# Mutating a nanobody against a diguanylate cyclase

The surface this nanobody covers is made of helices, strands and a short loop, and it mixes hydrophobic side chains with charges of both signs. It belongs to a diguanylate cyclase from Candidatus Thiodiazotropha endolucinida, and the sequence may represent one domain of the protein.

Target: MIGITLITSLSQRLSASYKKMHQQSIIDALTGIPNRRHFIDRLLAEYRRASRNSTALTLMICDIDYFKLYNDSLGHLEGDECLVKVAKTIHSSLQRGGDLCARYGGEEFIIILPNTDLNGGEKVARRIKQDIAALAIPHPNSPVGEHLTLSIGVATEAHDYPSQYKLIKRADDALYRSKQLGRNRIEIDAHDHSVSASSEIVVLQDKINQPG

Starting nanobody: QVQLVESGGGLVQTGGSLRLSCAASGRTSSIGAMGWFRQAPGKEREFVSSIRSIDGSTFYANSVKGRFTISRDNAKNTVYLQMNSLKAEDTAVYYCAADRFPGLRLRSPDRADYWGQGTQVTVSS

The two are predicted to dock like this:
């Protein structure tokens, strides 16, 4: 009786410790959404699934515009509150249970949209941007406006699946272009939304992905 | 496990030059990008420069563009930061950093998976 009770109590405490360690390994402690490790694992799984099923997979990278200036002006506690609000808002902007928003680090969020083509990805990106604008978070020293804004890069994989790393690269290059073009905007990794024959699509993707 | 070791720091006059090196060892096949961050006393660690392994692209903070050049020797798993026209505001501890995810730019401390111990650069007038 006493020995069985002690073993049960130790088992419950050990189970709680493992649960806490697991949450720390896949959840961002500040925002409560998936962390970087969770994103990496999930992207690999979704990329493999999309390749097997020949389905579209869209990736978006979001970055809070001038977030260092926000922190320098308002302090790190206000910055942390801002990150929590942004993370919850992006998460709420995703409508399907298979969609994932993760905090990759700092002020960066990455979104995985399974079974989503380029047009669907653009629609989700616009909804995220609108929902963030609706928060009307003051950013009075921002060069882009009076409120906090996002820059968003979007890329889609469909029909040809060379590497999840190249998909990430295309989304990140699109994000960088958003920042070069003035921030507070969505940039899509596509020269033209028109789709050519499969051989021409490969050539167009090479030109888009090879700057200069 | 990856280990990063910086070298090349020191004391230099305004307008002078230094070249930093960062050698990576261990499981280096997992390195996606490498770069440099710096931290002045009482300030947060800030991005300086990085080079992305998947395409060799280089990136620079605006404060160092035109003065600093990053390069990588893939055979030695070593990155270099050539710092020219040094200013007093370049005084900081310089940290080498690496990311294990090949497609992303290493442009914020939160993207870095590995850090060196740092090397002091002091620019005096």
């Amino acid at each position: 009786m006493i020995g069985i009770t002690l073993i049960t109590s130790l088992s419950q405490r050990l189970s709680a410790s493992y649960k806490k360690m697991h949450q720390q390994s896949i959840i961002d402690a500040l925002t409560g959404i998936p962390n970087r490790r969770h994103f990496i694992d999930r992207l690999l799984a979704e990329y493999r699934r999309a390749s097997r099923n020949s389905t579209a997979l869209t990736l978006m990278i979001c970055d809070i515009d001038y977030f260092k200036l926000y922190n320098d002006s308002l302090g790190h506690l206000e910055g942390d509150e801002c990150l929590v609000k942004v993370a919850k808002t992006i998460h709420s902007s995703l409508q399907r249970g298979g969609d994932l928003c993760a905090r990759y680090g700092g002020e960066e969020f990455i979104i995985i949209l399974p079974n989503t083509d380029l047009n669907g990805g653009e629609k989700v990106a616009r909804r995220i941007k609108q929902d963030i604008a609706a928060l009307a978070i003051p950013h009075p020293n921002s060069p882009v406006g009076e409120h906090l804004t996002l820059s968003i890069g979007v890329a889609t994989e469909a029909h040809d699946y060379p590497s999840q790393y190249k998909l990430i690269k295309r989304a990140d290059d699109a994000l960088y272009r958003s920042k070069q073009l003035g921030r507070n905007r969505i940039e899509i990794d596509a020269h033209d939304h028109s789709v050519s024959a499969s051989s021409e699509i490969v050539v167009l993707q090479d030109k888009i992905n090879q700057p200069g | 496990q990856v280990q990063l070791v910086e070298s090349g720091g020191g004391l230099v006059q305004t307008g002078g030059s230094l070249r930093l090196s960062c050698a990576a060892s261990g499981r280096t096949s997992s390195i996606g990008a490498m770069g440099w961050f710096r931290q002045a006393p009482g300030k947060e660690r800030e991005f300086v420069s990085s080079i992305r392994s998947i395409d060799g692209s280089t990136f620079y903070a605006n404060s160092v563009k035109g003065r600093f050049t990053i390069s990588r020797d893939n055979a030695k798993n070593t990155v270099y930061l050539q710092m020219n026209s040094l200013k007093a505001e370049d005084t900081a501890v310089y940290y080498c950093a690496a990311d294990r995810f090949p497609g992303l730019r290493l442009r914020s401390p939160d993207r870095a998976d590995y850090w060196g111990q740092g090397t002091q650069v002091t620019v005096s007038s």

The target's helices present Arg36, Phe39, Ile40 and a stretch from Tyr165 to Gln180. Its strands supply Ile61, Asp63, Glu108 and Ile110, and the loop runs from Tyr104 to Gly106.

All structures and binding changes here are computed predictions, not measurements. Each step mutates the parent, meaning the best design so far. Numbering is sequential along each chain, with no antibody scheme.

## Step 1: R52A, D110Y, R111H, D113G

Binder Arg52, in CDR2, forms salt bridges with target Asp172 and Asp173. In CDR3, Asp110 lies against target Gly105 and Gly106, Arg111 pairs with target Glu108 and Asp172, and Asp113 pairs with target Arg36.

This variant is predicted to be a weaker binder than the parent. The pose shifts, and Ala52 and Gly113 make no lasting contact. Tyr110 stays on the glycines, while His111 hydrogen-bonds to Glu108. Losing so many salt bridges together may be the cost. The parent stays.

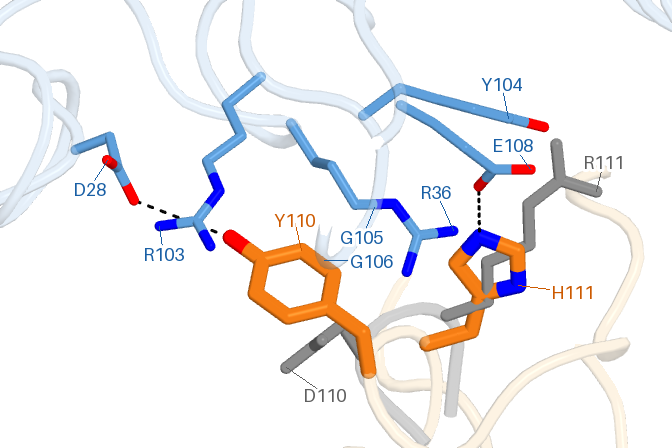
R111H and D110Y near target Arg36, Tyr104, Gly105, Gly106 and Glu108, with old side chains gray, new ones orange and target residues blue. Dashes in these pictures mark polar contacts in a single prediction; the text counts only contacts that most of the models share.

## Step 2: R105M

Binder Arg105, in CDR3, forms salt bridges with target Asp172 and Asp173 and rests on target Tyr176.

The predicted outcome for R105M is a gain of affinity. Met105 keeps only a backbone hydrogen bond to Asp172. Binder Arg107 moves onto Tyr176, giving up target Asp63 and Glu108. The salt bridges at 105 appear dispensable, perhaps because they barely repay the cost of stripping water from the charges. R105M is carried forward.

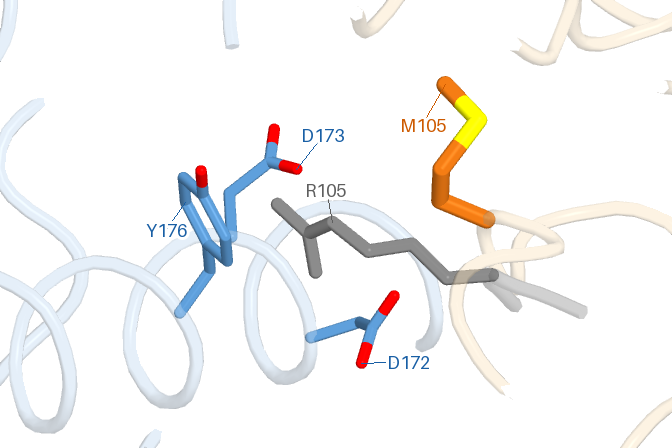
R105M beside target Asp172, Asp173 and Tyr176.

## Step 3: F101L, P102L, L104S, R111Q

In CDR3, Phe101 packs against target Phe39, Ile40, Tyr165 and Ile168, Pro102 against Tyr165, and Leu104 against Tyr104, Ile168 and Asp172. Binder Arg111 pairs with target Glu108 and Asp172.

If we introduce these mutations, we should expect looser binding. The nanobody adopts a different pose, with Leu101, Ser104 and Gln111 gathered around target Arg36 and Leu102 grazing Ile40. Lost hydrophobic packing is a plausible cause, though no single mutation can be blamed. The parent stays.

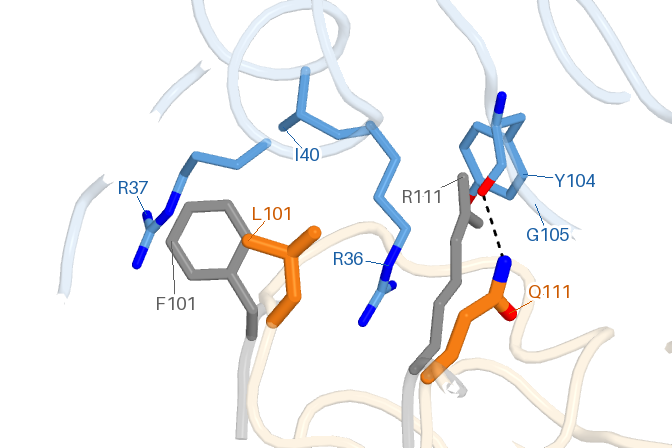
F101L and R111Q near target Arg36, Arg37, Ile40 and Tyr104, with the old binder laid onto the new pose.

## Step 4: I54P

Binder Ile54, in CDR2, rests on target Tyr165, Lys166 and Lys169.

With I54P, affinity will probably stay put. Pro54 has no stable contact, and the pose shifts so that binder Arg52 leaves Lys169 and Asp172. Binder Phe59 now reaches Lys169 and Pro102 reaches target Ile40, which may offset the losses. The parent is kept.

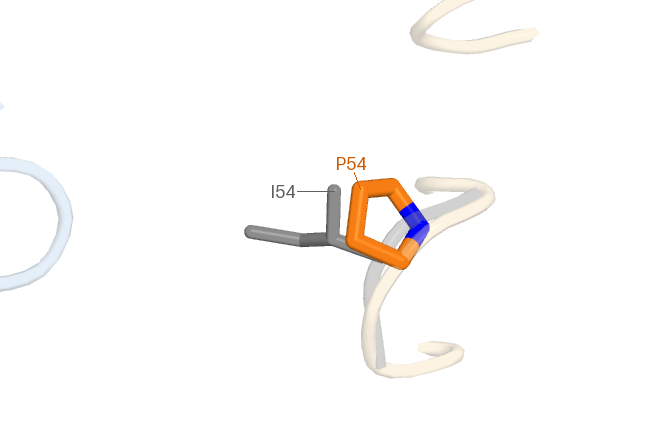
I54P with the old binder laid onto the new pose and no target residue close enough to draw.

## Step 5: F101D, L104F, R107G, D113F

Binder Phe101 and Leu104 cover the hydrophobic patch around target Ile168. Binder Arg107 touches target Asp172 and Tyr176, and Asp113 pairs with target Arg36.

Against the parent, predicted binding comes out far worse. No reliable pose emerges, so new contacts cannot be read. Putting a carboxylate on a greasy patch while removing two salt bridges could explain this, but the individual effects are unknown. None is kept.

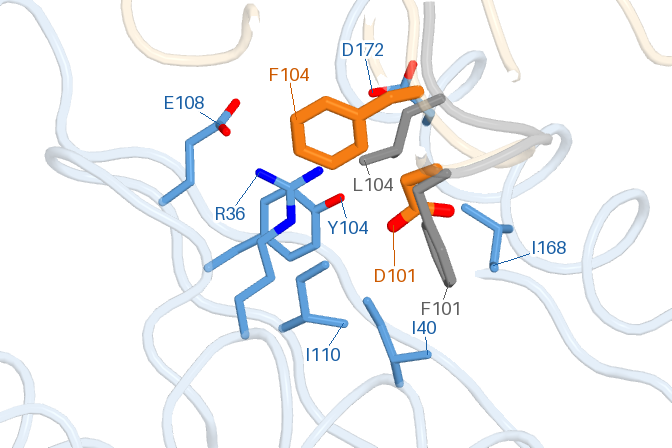
F101D and L104F near target Ile40, Tyr104, Ile110 and Ile168, with the variant laid onto the earlier pose.

## Step 6: F101Y

Binder Phe101 sits among target Phe39, Ile40, Tyr165 and Ile168, and this mutation adds one hydroxyl to its ring.

The takeaway for F101Y is that predicted binding deteriorates. Tyr101 only brushes target Arg36, and in the shifted pose binder Arg52 trades Lys169 and Asp172 for Tyr165. The patch probably lacks room or a hydrogen-bond partner for the hydroxyl. Phe101 stays.

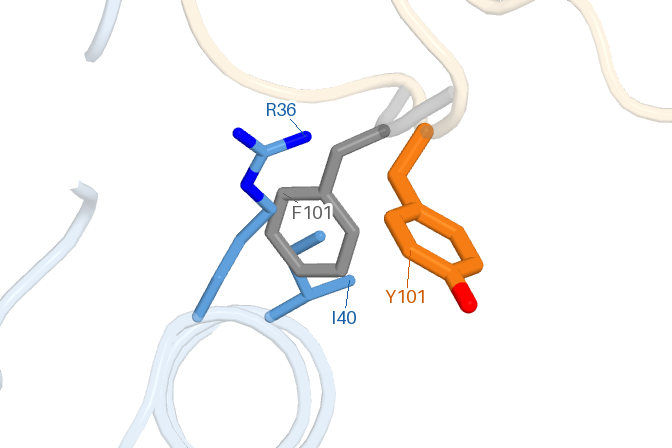
F101Y near target Arg36 and Ile40, with the old binder laid onto the new pose.

## Step 7: F101M, P102F

Binder Phe101 occupies that same patch, with Pro102 beside it on target Tyr165.

The double mutant is modelled as a weaker binder than the parent. The pose shifts, leaving Met101 barely in reach of target Arg36 and Phe102 on Ile40. Both newcomers are hydrophobic, so the difficulty may be shape, or the loss of proline's restraint on the loop. The parent stays.

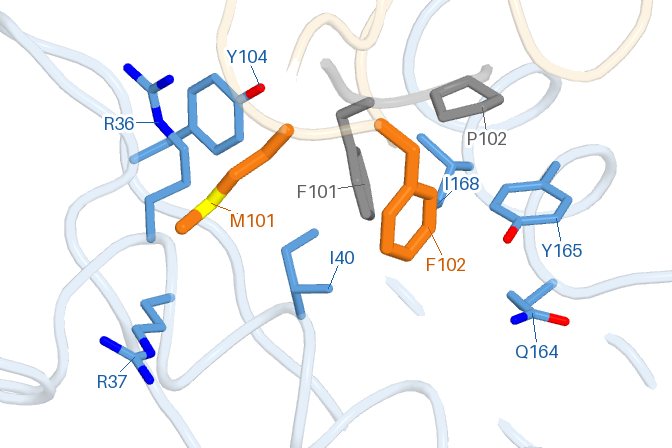
F101M and P102F near target Arg36, Ile40, Tyr165 and Ile168.

## Step 8: D55S

Binder Asp55, in CDR2, packs against target Lys169 and forms a salt bridge with it.

For D55S, the prediction is a large loss of affinity. Ser55 holds no contact, the pose shifts, and binder Arg52 also lets go of Lys169 and Asp172. The Asp55–Lys169 pair seems to anchor CDR2, and it may make the positive Arg52 tolerable so close to a lysine. Asp55 stays.

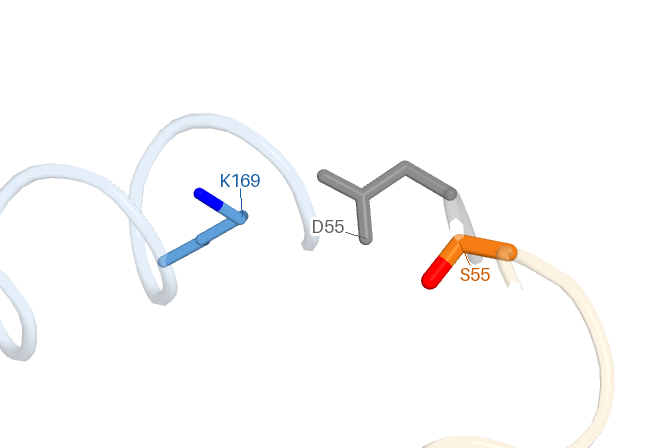
D55S beside target Lys169.

## Step 9: G103Q

Binder Gly103, in CDR3, lightly touches target Tyr165, Ile168, Lys169 and Asp172.

If we introduce G103Q, the modelled result is much looser binding. The pose shifts, and Gln103 ends up just grazing target Tyr104. Glycine probably lets the loop lie close to the helix, or take a backbone shape that other residues resist. Gly103 stays.

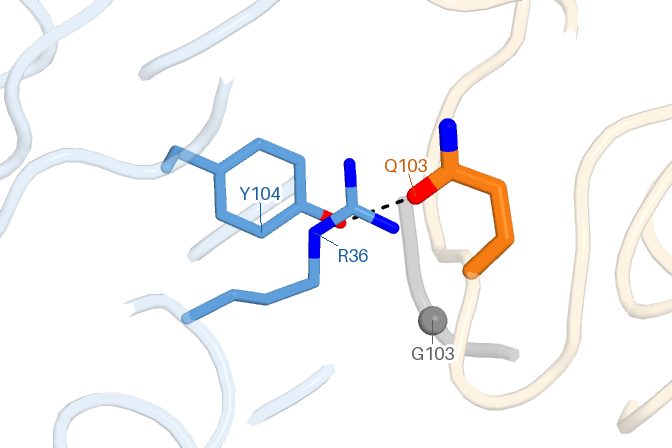
G103Q near target Arg36 and Tyr104, with the old binder laid onto the new pose.

## Step 10: I54M

Binder Ile54 lies across target Tyr165, Lys166 and Lys169.

With I54M, affinity is expected to increase. Met54 touches the same three residues. Elsewhere, binder Asp110 gains contacts with target Gly105 and Gly106, and Arg52 loses its bridge to Asp172. The contacts give no clear explanation, though a flexible methionine may fit better over the ring and the lysines' hydrocarbon stems. I54M joins the parent.

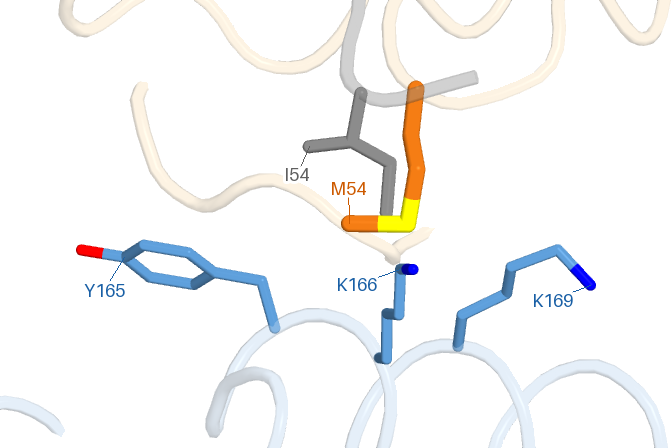
I54M against target Tyr165, Lys166 and Lys169.

## Step 11: M105I, R111F

In this parent, binder Met105 packs on target Asp173 and Tyr176, with a backbone hydrogen bond to Asp172. Binder Arg111 lies on target Tyr104 and bridges to Glu108 and Asp172.

Relative to the parent, the pair is computed to bind far worse. No dependable pose is found. A bulky nonpolar ring beside two carboxylates is a plausible cause, but this step cannot separate the mutations. The parent stays.

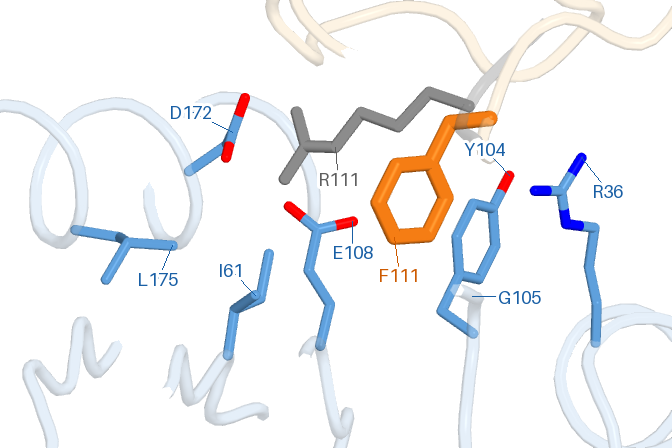
R111F near target Tyr104, Glu108 and Asp172, with the variant laid onto the earlier pose.

## Step 12: L104F, D110Q

Binder Leu104 touches target Tyr104, Ile168 and Asp172. Binder Asp110 hydrogen-bonds to target Arg36 and Gly106 but sits near the like charge of Glu107.

Here the takeaway is that predicted binding improves. Phe104 packs on target Tyr104, Ile110 and Ile168, while Gln110 rests on Gly105 and Gly106. Binder Phe101 withdraws from Phe39, Leu43 and Tyr165. Fuller packing at 104, relief of repulsion at 110, or both could be responsible. Both are carried forward, although L104F was also in the much weaker prediction of step 5.

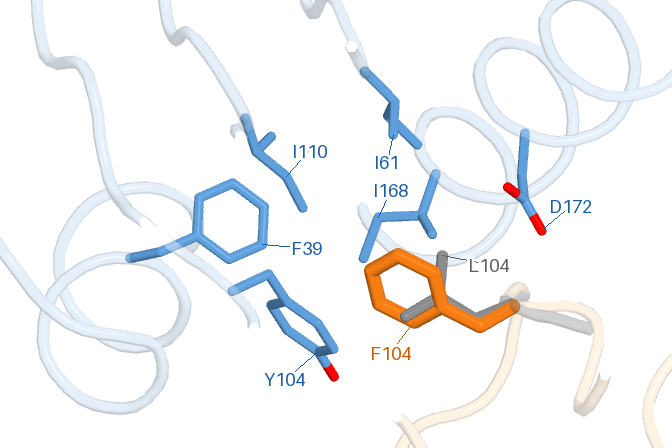
L104F among target Phe39, Ile61, Tyr104, Ile110 and Ile168.

## Step 13: M54R

Binder Met54 covers target Tyr165, Lys166 and Lys169.

The M54R variant is predicted to be a much weaker binder than the parent. Arg54 packs on Tyr165 and hydrogen-bonds to it, but leaves both lysines. As the pose shifts, binder Arg52 loses target Asp173 and Asp55 stops packing on Lys169. Repulsion from the lysines is the likely reason. Met54 stays.

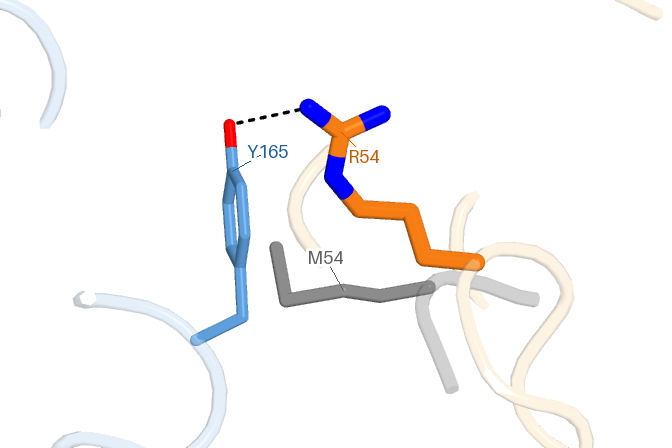
M54R beside target Tyr165, with the old binder laid onto the new pose.

## Step 14: M105R

Binder Met105 now packs along target Asp172, Asp173 and Tyr176, and this mutation restores the starting residue.

The predicted outcome of M105R is a loss of affinity. Arg105 regains a salt bridge to Asp173 and touches Tyr176, while binder Arg107 leaves that ring. As in step 2, arginine trails methionine, suggesting that an extra salt bridge need not pay for itself. Met105 stays.

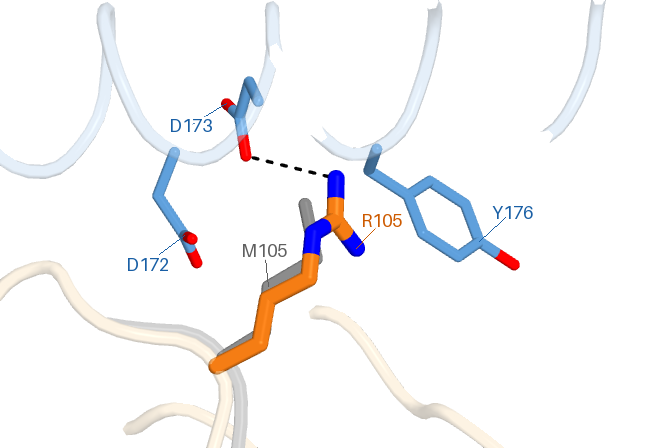
M105R beside target Asp172, Asp173 and Tyr176.

## Step 15: F101I, M105I, R111Q, D113S

Binder Phe101 now packs only on target Ile40, and Met105 lies on target Asp172, Asp173 and Tyr176. Binder Arg111 bridges to target Glu108 and Asp172, and Asp113 to Arg36.

If we introduce all four, we should expect tighter binding. Ile101 spans Ile40 and Tyr165, and Ile105 packs on Asp172 and Tyr176. Gln111 rests on target Tyr104 and makes a backbone hydrogen bond to Arg36. Ser113 has no lasting contact, but binder Asp99 takes over the Arg36 bridge.

Compact packing with fewer charges to bury may explain the gain, but the credit belongs to the set. R111Q and M105I each appeared earlier in losing combinations, so context seems to matter. All four are carried forward.

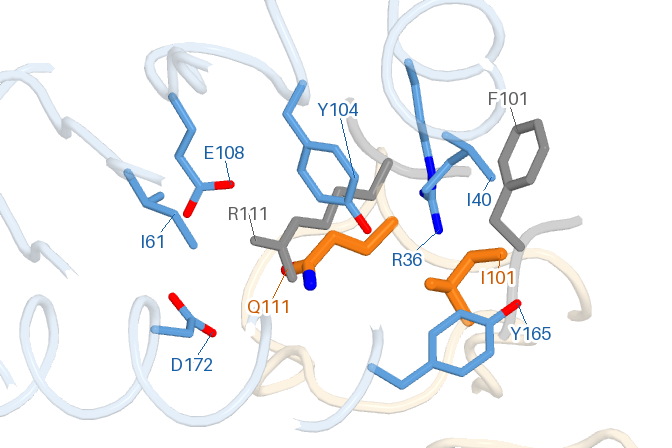
R111Q and F101I near target Arg36, Ile40, Tyr104, Glu108 and Tyr165.

## Step 16: I105L

Binder Ile105 packs on target Asp172 and Tyr176 and makes a backbone hydrogen bond to Asp172.

With I105L, affinity will probably fall sharply. Leu105 keeps the hydrogen bond and the Tyr176 contact but no longer packs on Asp172. So small a change hardly explains so large a drop. Side-chain shape seems to matter here beyond hydrophobicity. Ile105 stays.

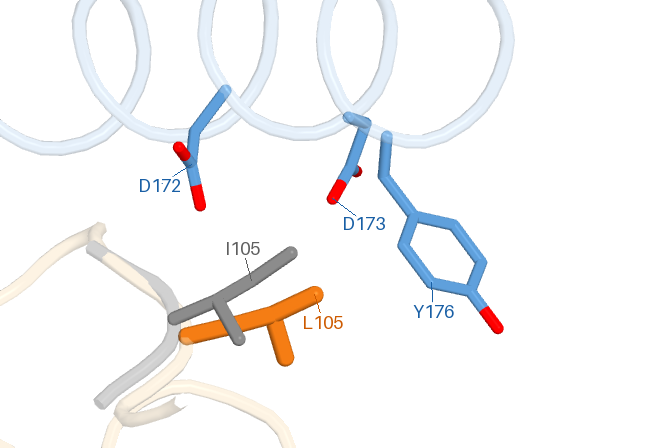
I105L beside target Asp172, Asp173 and Tyr176.

## Step 17: S57Y, F104T

Binder Ser57, in CDR2, has no stable target contact. Binder Phe104 now fills a pocket formed by target Phe39, Ile61, Tyr104, Ile110 and Ile168.

Compared with the parent, modelled binding is far worse. The complex has no trustworthy pose. A small, polar threonine would probably leave the pocket unfilled, though Tyr57 may contribute too. The parent stays.

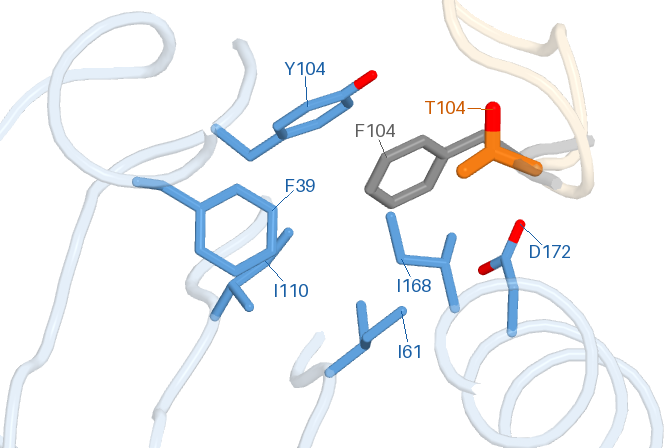
F104T among target Phe39, Ile61, Tyr104, Ile110 and Ile168, with the variant laid onto the earlier pose.

## Step 18: R52W, R107N

Binder Arg52 packs on target Lys169 and pairs with Asp173. Binder Arg107 bridges to target Glu108 and Asp172, close to Lys179.

The takeaway for this pair is that predicted binding deteriorates greatly. The pose is too uncertain to read. The variant removes both arginines facing the acidic patch, which could explain the loss, as could tryptophan's bulk. Neither mutation is kept.

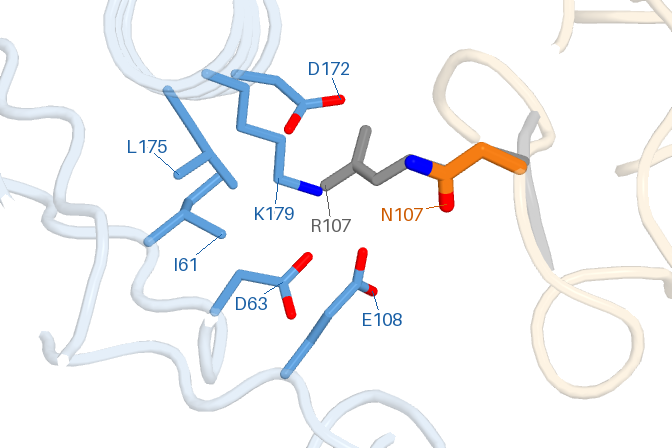
R107N near target Asp63, Glu108, Asp172 and Lys179, with the variant laid onto the earlier pose.

## The resulting design

The best design comes from step 15 and differs from the start by I54M, F101I, L104F, R105I, D110Q, R111Q and D113S. It is predicted to bind far better than the starting nanobody, and its interface is modelled with confidence.

Final nanobody: QVQLVESGGGLVQTGGSLRLSCAASGRTSSIGAMGWFRQAPGKEREFVSSIRSMDGSTFYANSVKGRFTISRDNAKNTVYLQMNSLKAEDTAVYYCAADRIPGFILRSPQQASYWGQGTQVTVSS

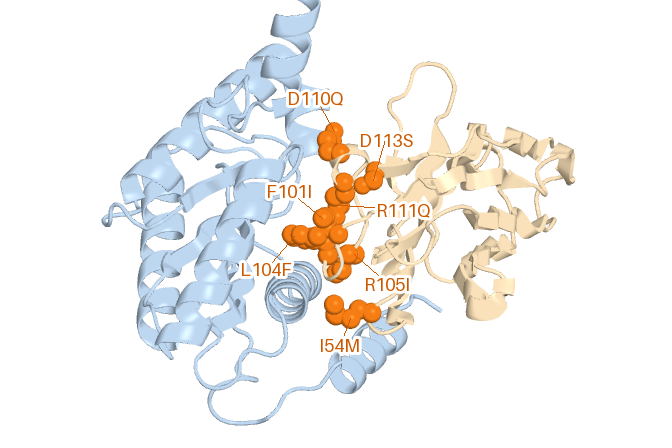
The final complex, with the target pale blue, the binder pale orange and side chains that differ from the start as orange spheres.

## What this target wants

The predictions favor a hydrophobic center in CDR3. Binder Phe104 fills the pocket around target Ile110 and Ile168, Ile101 spans target Ile40 and Tyr165, and Pro102 rests on Tyr165. Gly103 appears to need its small size. At 105, against target Asp172 and Tyr176, the predictions prefer methionine to arginine and strongly prefer isoleucine to leucine.

In CDR2, they favor methionine at 54, over target Tyr165, Lys166 and Lys169, and aspartate at 55 to pair with Lys169. The best design also keeps binder Arg52 and Arg107 facing target Asp173, Asp172 and Glu108, and binder Asp99 paired with target Arg36. Neutral glutamines serve at 110 and 111, making backbone hydrogen bonds to Arg36. The evidence for these arginines and glutamines, and for Ile101 and Phe104, comes from combined mutations.

The predictions argue against a positive charge at 54, removing the acid at 55, tyrosine at 101, glutamine at 103, and arginine or leucine at 105. Less directly, they discourage small polar residues at 104 and replacing Arg52 and Arg107 together.